Designing a minibinder against Cardiobacterium TsaE

The target was the tRNA threonylcarbamoyladenosine biosynthesis protein TsaE, from Cardiobacterium.

Target sequence: MQQNFDIATLELLDAAVAEIRQHTKNKVYYLEGPLGAGKTAFVRSWLRQAGYPGAVQSPTYALMHEYYIGQHTIIHADLYRLATADELLYLDVRDWETRATYIFIEWAQNGGDLLPKADVICQFSYQNGCRTLSVTDVPCGKSRY

Starting binder sequence: MSEEIKEVLAKIREVDPELGEMLQEHLEEMIRAKKDPKNPSNAWYASEAFEEVFEAAKRRLAQ

In silico complex, binder last:
Amino acid sequence: MQQNFDIATLELLDAAVAEIRQHTKNKVYYLEGPLGAGKTAFVRSWLRQAGYPGAVQSPTYALMHEYYIGQHTIIHADLYRLATADELLYLDVRDWETRATYIFIEWAQNGGDLLPKADVICQFSYQNGCRTLSVTDVPCGKSRY
Amino acid sequence: MSEEIKEVLAKIREVDPELGEMLQEHLEEMIRAKKDPKNPSNAWYASEAFEEVFEAAKRRLAQ
């Protein structure tokens, strides 16, 4: 199943996130697309709507941040600068699915087969200030890489 | 527009033209969004995206 969203404004992004969050069975989200297309803003909106009270920082330099909301753990990883698969092992990647309720992975193609398989692929596009989001459910957790 | 932004844009266009074009597009969006005072959250949204691309350009130039 595939849904398409206009996310050109923050209000439109927030509305898309609200709709996508209704699919509570989905755990692992791959966020694909160019720099500046809205991937980190998507996660920030998700966390805010889930009740996270703090600031949400981009994980590009740290590779990963964890957020706690009640009993839920949310992992947000950005593998843009991932140099080797071994860096994922230092982040305990094999334990992510066990301990996290939701997992958001930017630049998942850099992580290869070590990453948990996606339940959802979110494809972000940017051109001349136009931003769109295409959300595809992956019933068997298929890897696209 | 700050002198740092001008310098990075000029340099990145020579080193990585695709990233340079991306940086230019986000700069123009940020400028347009800041001119619309009725939607300050959109100016913030565009500025955050610009900063992501700008930092990537600076890292590319440091390589």

All structures here were modeled, so every effect on binding should be read as a prediction rather than a measurement.

1. A note on M22L: it improved predicted affinity for the target. In the binder's second helix, Met22 had rested against target Leu35. Leucine kept that contact and also reached target Tyr126, suggesting that its branched, nonpolar side chain fitted better between the two. Elsewhere, binder Glu25 gained a hydrogen bond to the backbone of target Asn128, while binder Glu52 and Arg59 lost theirs to target Gly36 and Tyr61. M22L was kept in the baseline, the best design so far.

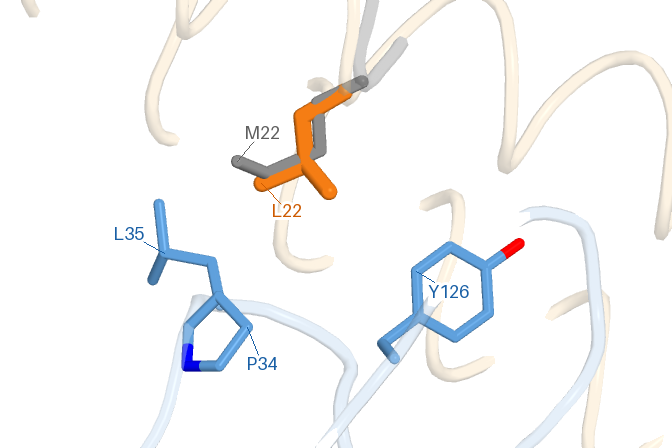
M22L beside target Pro34, Leu35 and Tyr126, with the old side chain in gray, the new one in orange and target residues in blue. These views use one predicted model apiece and draw its polar contacts as dashes; only those that persist from model to model count as bonds in the text.

2. Variant Y45T, modeled against the target, showed a large loss in affinity. Tyr45, in the binder's third helix, had hydrogen-bonded to the backbone of target Ile7 and lain among target Ala8, Thr9, Leu10, Leu13, Ala41 and Arg131. The threonine variant could not be placed reliably, so its contacts were unknown. Threonine also carries a hydroxyl, but was presumably too short to replace the ring or reach the same backbone. The baseline kept Tyr45.

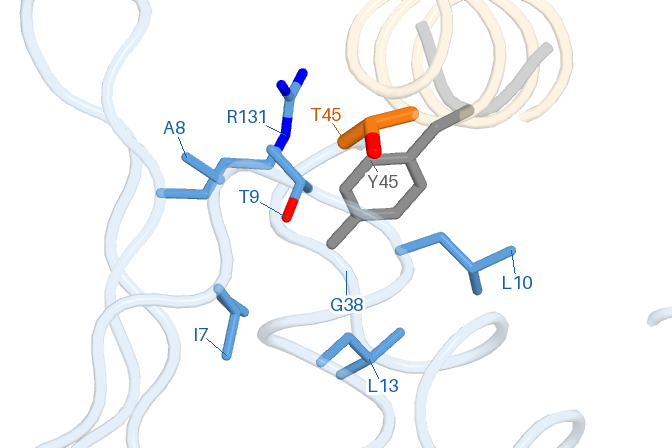
Y45T among target Ile7, Thr9, Leu10, Leu13 and Arg131.

3. Against the baseline, N42Q was predicted to win on binding. Asn42, in the binder's third helix, had leaned on target Thr9. Glutamine preserved that contact and added a hydrogen bond to the backbone of target Ala8. Both side chains end in an amide, so the extra methylene probably brought the same chemistry within reach of a new partner. N42Q was carried forward.

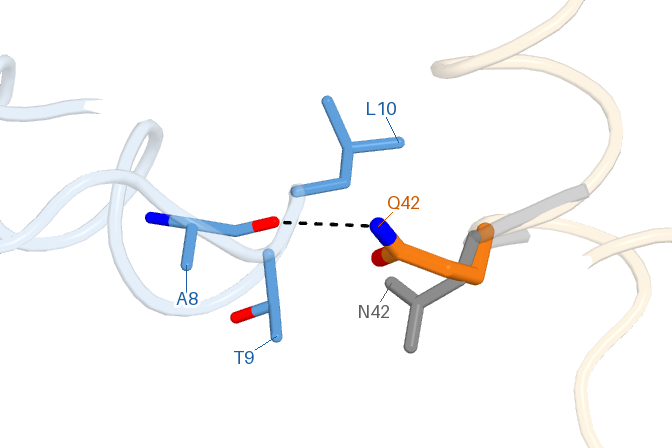
N42Q beside target Ala8, Thr9 and Leu10.

4. Taken together, A46M, A49N, E55F and R59F improved predicted affinity. All lay in the binder's third helix. Met46 reached target Arg131 where alanine had made no lasting contact, and Asn49 added that arginine to an existing contact with target Gly36. Binder Glu55 had only grazed target Tyr61, whereas Phe55 lay against both Thr60 and Tyr61. Position 59 exchanged target Tyr61 for Arg81.

Binder His26 also gained hydrogen bonds to target Gly36 and Arg131, although binder Glu25 lost its bonds to target Tyr126 and Asn128, and binder Glu29 left target Gly129. Broader packing along the helix plausibly outweighed those losses, but no single change could be credited. All four entered the baseline.

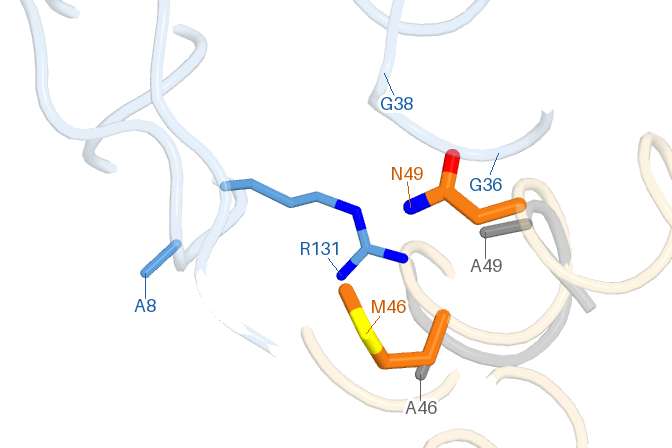
A49N and A46M with target Ala8, Gly36, Gly38 and Arg131.

5. Variant S41G showed essentially no change in computed affinity. Ser41, in the binder's third helix, had touched target Leu10, which glycine only brushed. Meanwhile, binder Glu48 gained packing against target Arg44. Either the serine contributed little or the two effects offset each other. The baseline was left as it stood.

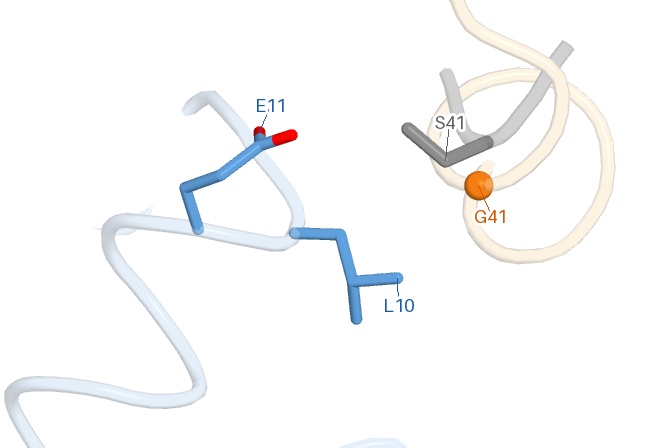
S41G near target Leu10 and Glu11.

6. Compared with the baseline, L22D was expected to lose on binding. Leucine had bridged target Leu35 and Tyr126, but aspartate held no stable contact with the target. A short, charged side chain favors water and was probably a poor match for this largely nonpolar patch. New packing between binder Glu48 and target Arg44 did not make up the difference, and Leu22 stayed.

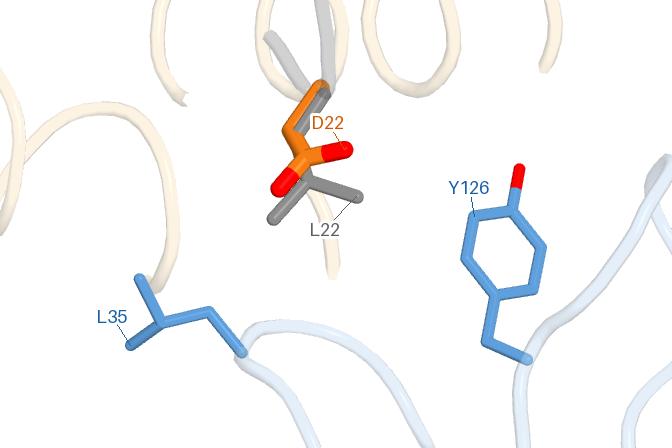
L22D beside target Leu35 and Tyr126.

7. The combination of E52Y, A56L and F59D greatly weakened predicted affinity. In the binder's third helix, Glu52 had hydrogen-bonded to target Thr40 and the Gly36 backbone. Tyrosine instead bonded to target Asp78 and Glu106 and touched Leu35. Binder Leu56 added target Thr60 to alanine's contacts with Leu35 and Tyr80, and binder Asp59 formed a salt bridge with target Arg81.

These new contacts looked favorable and did not readily explain the loss. One possibility was that the target's glycine-rich loop preferred a carboxylate, since such loops often cradle anions with their backbone amides. The changes were not separated, and none was kept.

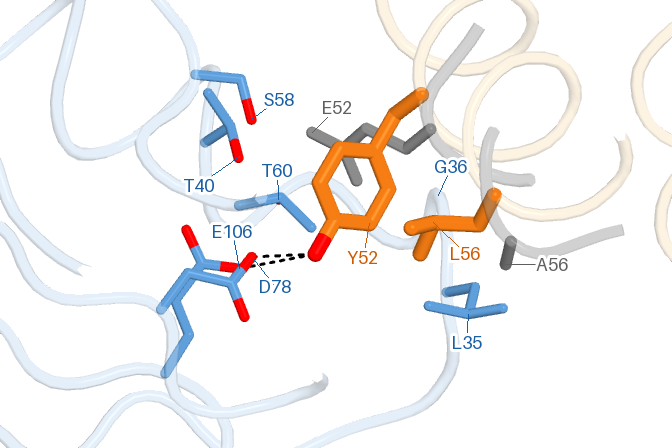
E52Y and A56L with target Leu35, Gly36, Thr40, Thr60, Asp78 and Glu106.

8. Variant Y45V, modeled against the target, suffered a large loss in affinity. Valine touched only target Leu10, giving up tyrosine's hydrogen bond to the Ile7 backbone and its packing with Thr9, Leu13 and Ala41. Binder Asn49 also lost contact with target Arg131. Together with step 2, this suggested that a small side chain, polar or nonpolar, could not fill the space that tyrosine occupied. Tyr45 remained.

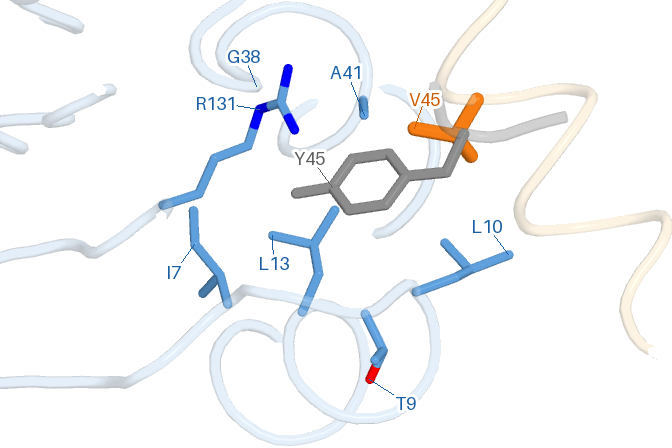
Y45V among target Ile7, Thr9, Leu10, Leu13 and Ala41.

9. Against the baseline, L22V, E29Q and W44Y were together predicted to lose on binding. Binder Val22 scarcely reached target Leu35 and no longer met Tyr126. Further along the second helix, Gln29 hydrogen-bonded to target Tyr126 and Arg131 but lacked glutamate's salt bridge to the arginine. In the third helix, Tyr44 only skimmed target Leu10 and Arg44, on which tryptophan had rested. Binder Glu52 also lost its bond to target Gly36. Smaller side chains and the missing charge could each have contributed, and the set was dropped.

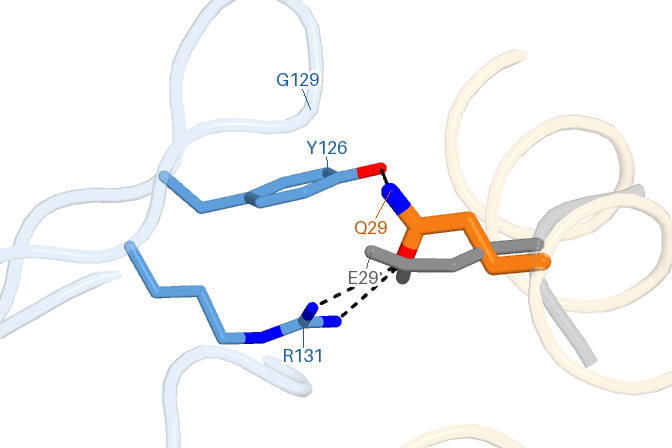
E29Q near target Tyr126, Gly129 and Arg131.

10. Made together, N49S, E52N, A56M and F59W sharply weakened predicted affinity. Binder Ser49 gained a hydrogen bond to the backbone of target Gly36 but left Arg131. Binder Asn52 lost glutamate's bonds to target Gly36 and Thr40, making only glancing contact with Thr40 and Ser58, and binder His26 lost its Gly36 bond too. The larger Met56 and Trp59 added packing against target Thr60 and Tyr80, respectively. As in step 7, a large loss accompanied the replacement of Glu52, but both steps also enlarged residue 56 and replaced Phe59, so the cause stayed open. The baseline was retained.

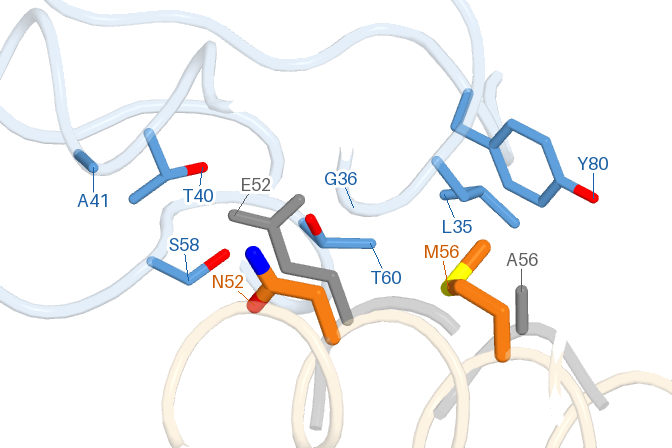
E52N and A56M with target Leu35, Gly36, Thr40, Ser58, Thr60 and Tyr80.

11. The variant carrying K11R, S41G and F55H showed about the same computed affinity as the baseline. Position 11, in the binder's first helix, had no steady partner with either side chain. Gly41 again loosened the contact with target Leu10, and His55 kept target Tyr61 but lost Thr60. Binder Leu22 left target Leu35, while binder Glu48 and Phe59 gained packing with target Arg44 and Tyr80. Gains and losses may have balanced, and the changes were not adopted.

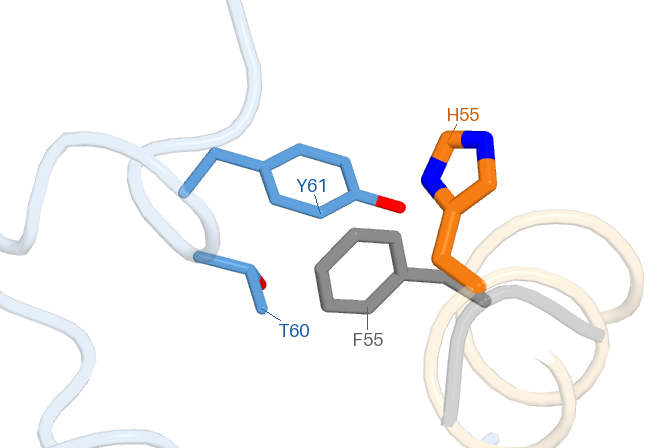
F55H beside target Thr60 and Tyr61.

12. Set against the baseline, E29D, N49H and A56V were expected to lose on binding. Each kept its partners on the target: Asp29 still bonded to Tyr126 and paired with Arg131, His49 lay against Gly36 and Arg131, and Val56 touched Leu35 and Tyr80. The visible loss was elsewhere, in the hydrogen bond from binder Glu52 to the backbone of target Gly36. Altered side-chain sizes may have shifted the helix, although the contacts explained little. All three were discarded.

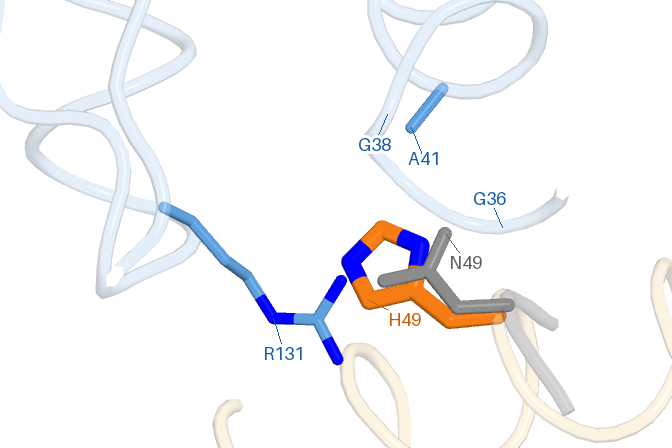
N49H near target Gly36, Gly38, Ala41 and Arg131.

13. A note on H26W: it greatly weakened predicted affinity. His26, in the binder's second helix, had hydrogen-bonded to target Arg131 and the Gly36 backbone. Tryptophan bonded to the backbone of target Leu35 instead, while packing against Gly36, Tyr126 and Arg131. Binder Glu25 gained a bond to target Tyr126, but binder Leu22, Trp44 and Asn49 lost contact with target Tyr126, Arg44 and Arg131, respectively. The bulky indole probably disturbed the surrounding fit, and it lacked histidine's ability to both donate and accept hydrogen bonds through ring nitrogens. His26 was kept.

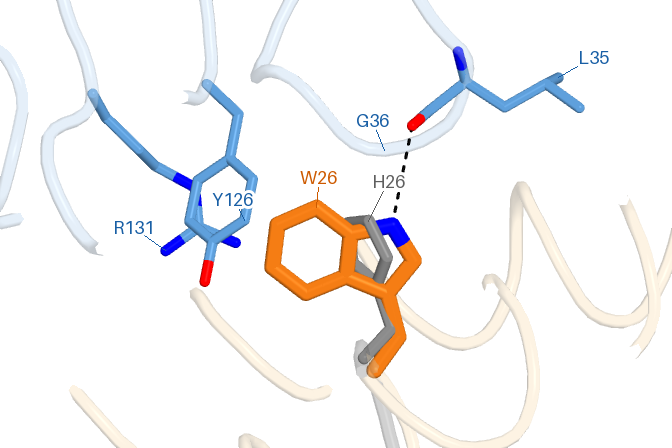
H26W with target Leu35, Gly36, Tyr126 and Arg131.

14. The variant with Q42F, M46V and F55M showed a loss in modeled affinity. Binder Phe42 still touched target Thr9 but could not supply glutamine's hydrogen bond to Ala8, and binder Val46 hardly reached target Arg131. Binder Met55 kept target Tyr61, adding a backbone hydrogen bond to it, but lost Thr60. Although binder Tyr45 gained contact with target Arg131, binder His26 and Glu52 both lost their bonds to target Gly36. Poorer bonding to the target's backbone was a plausible cause, and the set was rejected.

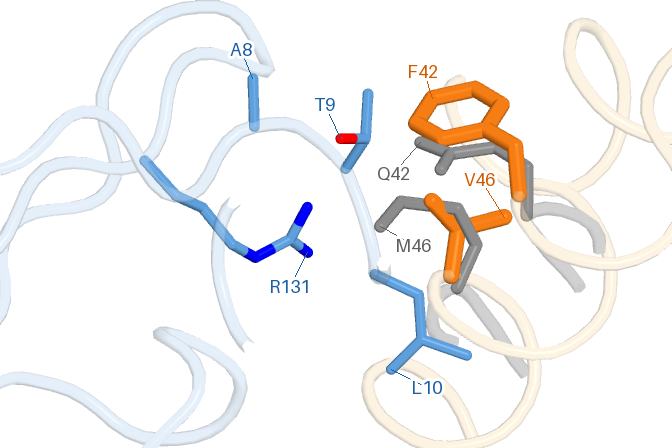
Q42F and M46V near target Ala8, Thr9, Leu10 and Arg131.

15. Against the baseline, L22F was predicted to lose on binding. Phenylalanine met target Leu35 and Tyr126 just as leucine had. However, binder Glu29 lost its hydrogen bond to that tyrosine, while binder Glu52 gained packing with target Gly36. The rigid ring may have nudged the neighboring groups out of alignment. Since methionine had also fared less well than leucine, shape seemed to matter here alongside hydrophobicity. Leu22 stayed.

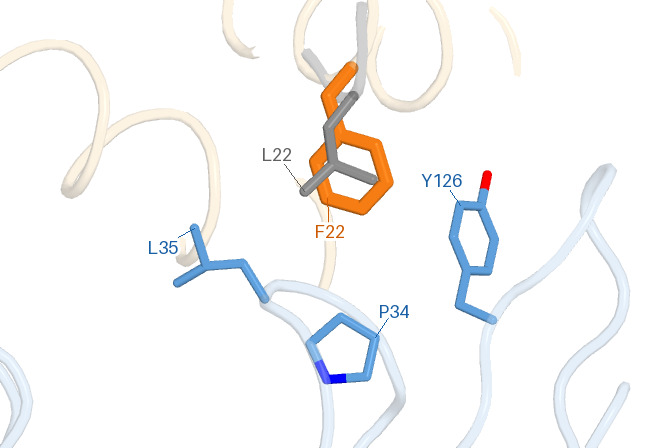
L22F beside target Pro34, Leu35 and Tyr126.

16. In combination, K35A, S41G and E48V improved predicted affinity. Position 35, in the binder's second helix, made no lasting contact before or after, and Gly41 again only grazed target Leu10. In the third helix, Val48 traded glutamate's salt bridge with target Arg44 for packing against Thr40, Ala41 and Arg44. Binder Trp44 also reached target Ala41, although binder Glu52 came near the like charge of target Asp78.

Exposed salt bridges often contribute little because water competes for both partners, so close packing may have been worth more. S41G alone had been neutral, which made E48V the likeliest contributor, but it was never isolated. All three joined the baseline.

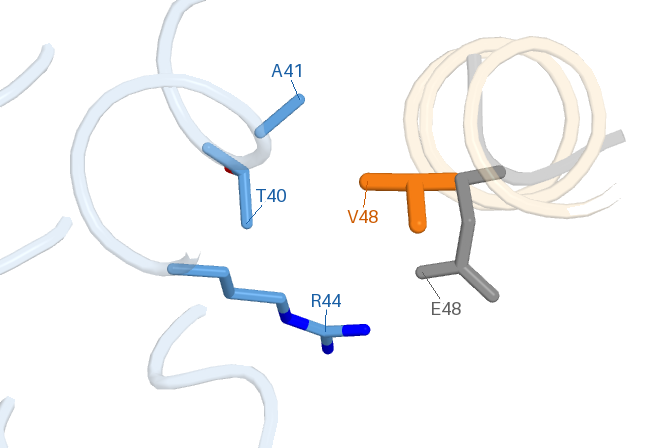
E48V beside target Thr40, Ala41 and Arg44.

17. The variant combining Q42E, V48S and N49V showed a loss in computed affinity. Binder Glu42 kept target Thr9 and the hydrogen bond to the Leu10 backbone but lost the bond to Ala8, consistent with a carboxylate lacking glutamine's donor group. Binder Ser48 hydrogen-bonded to target Arg44 but gave up valine's packing, while Val49 kept asparagine's partners. Binder Met46 lost target Arg131. Binder Glu51 gained a salt bridge with target Arg44, and binder Glu52 drew away from target Asp78, but these gains apparently did not compensate. None of the changes was kept.

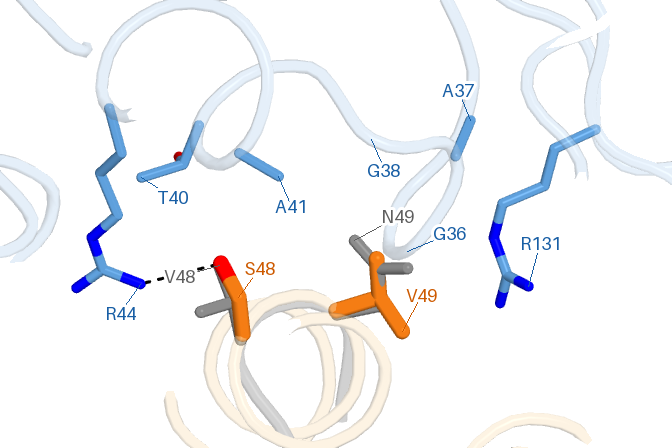
N49V and V48S with target Gly36, Thr40, Ala41, Arg44 and Arg131.

The best design overall came from step 16 and carried M22L, K35A, S41G, N42Q, A46M, E48V, A49N, E55F and R59F. It was predicted to bind far better than the starting design, and its interface was modeled with confidence.

Final binder sequence: MSEEIKEVLAKIREVDPELGELLQEHLEEMIRAKADPKNPGQAWYMSVNFEEVFFAAKFRLAQ

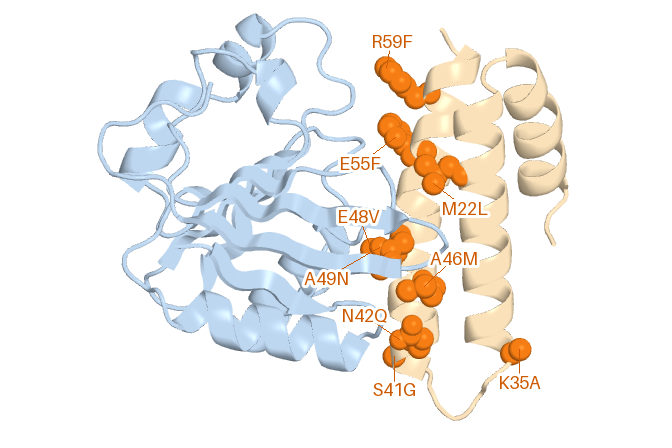
The whole final complex, with the target in pale blue, the binder in pale orange and side chains that differ from the start as orange spheres.

The predictions favored an interface built on the binder's second and third helices, with the clearest evidence coming from single changes. Position 45 called for tyrosine, packed around target Leu10 and bonded to the Ile7 backbone. Position 26 suited a compact histidine linking target Gly36 and Arg131. Position 22 preferred leucine between target Leu35 and Tyr126, and position 42 benefited from glutamine's reach to the backbone of target Ala8.

Grouped changes gave more tentative support to binder Glu29, Met46 and Asn49 around target Arg131, and to nonpolar Trp44 and Val48 against the target helix bearing Ala41 and Arg44. They also favored a small Ala56 flanked by aromatic Phe55 and Phe59 near target Tyr61, Tyr80 and Arg81. Binder Glu52 appeared worth keeping: in the final model it bonded to target Gly36 and paired with Lys39, despite the target's acidic Asp78 and Glu106 nearby.

The predictions argued against shrinking binder Tyr45, enlarging His26, placing an acidic or aromatic residue at position 22, and replacing Glu52 while also remodeling positions 56 and 59. They generally favored added packing that left the hydrogen bonds to the backbone of target Ile7, Ala8 and Gly36 in place.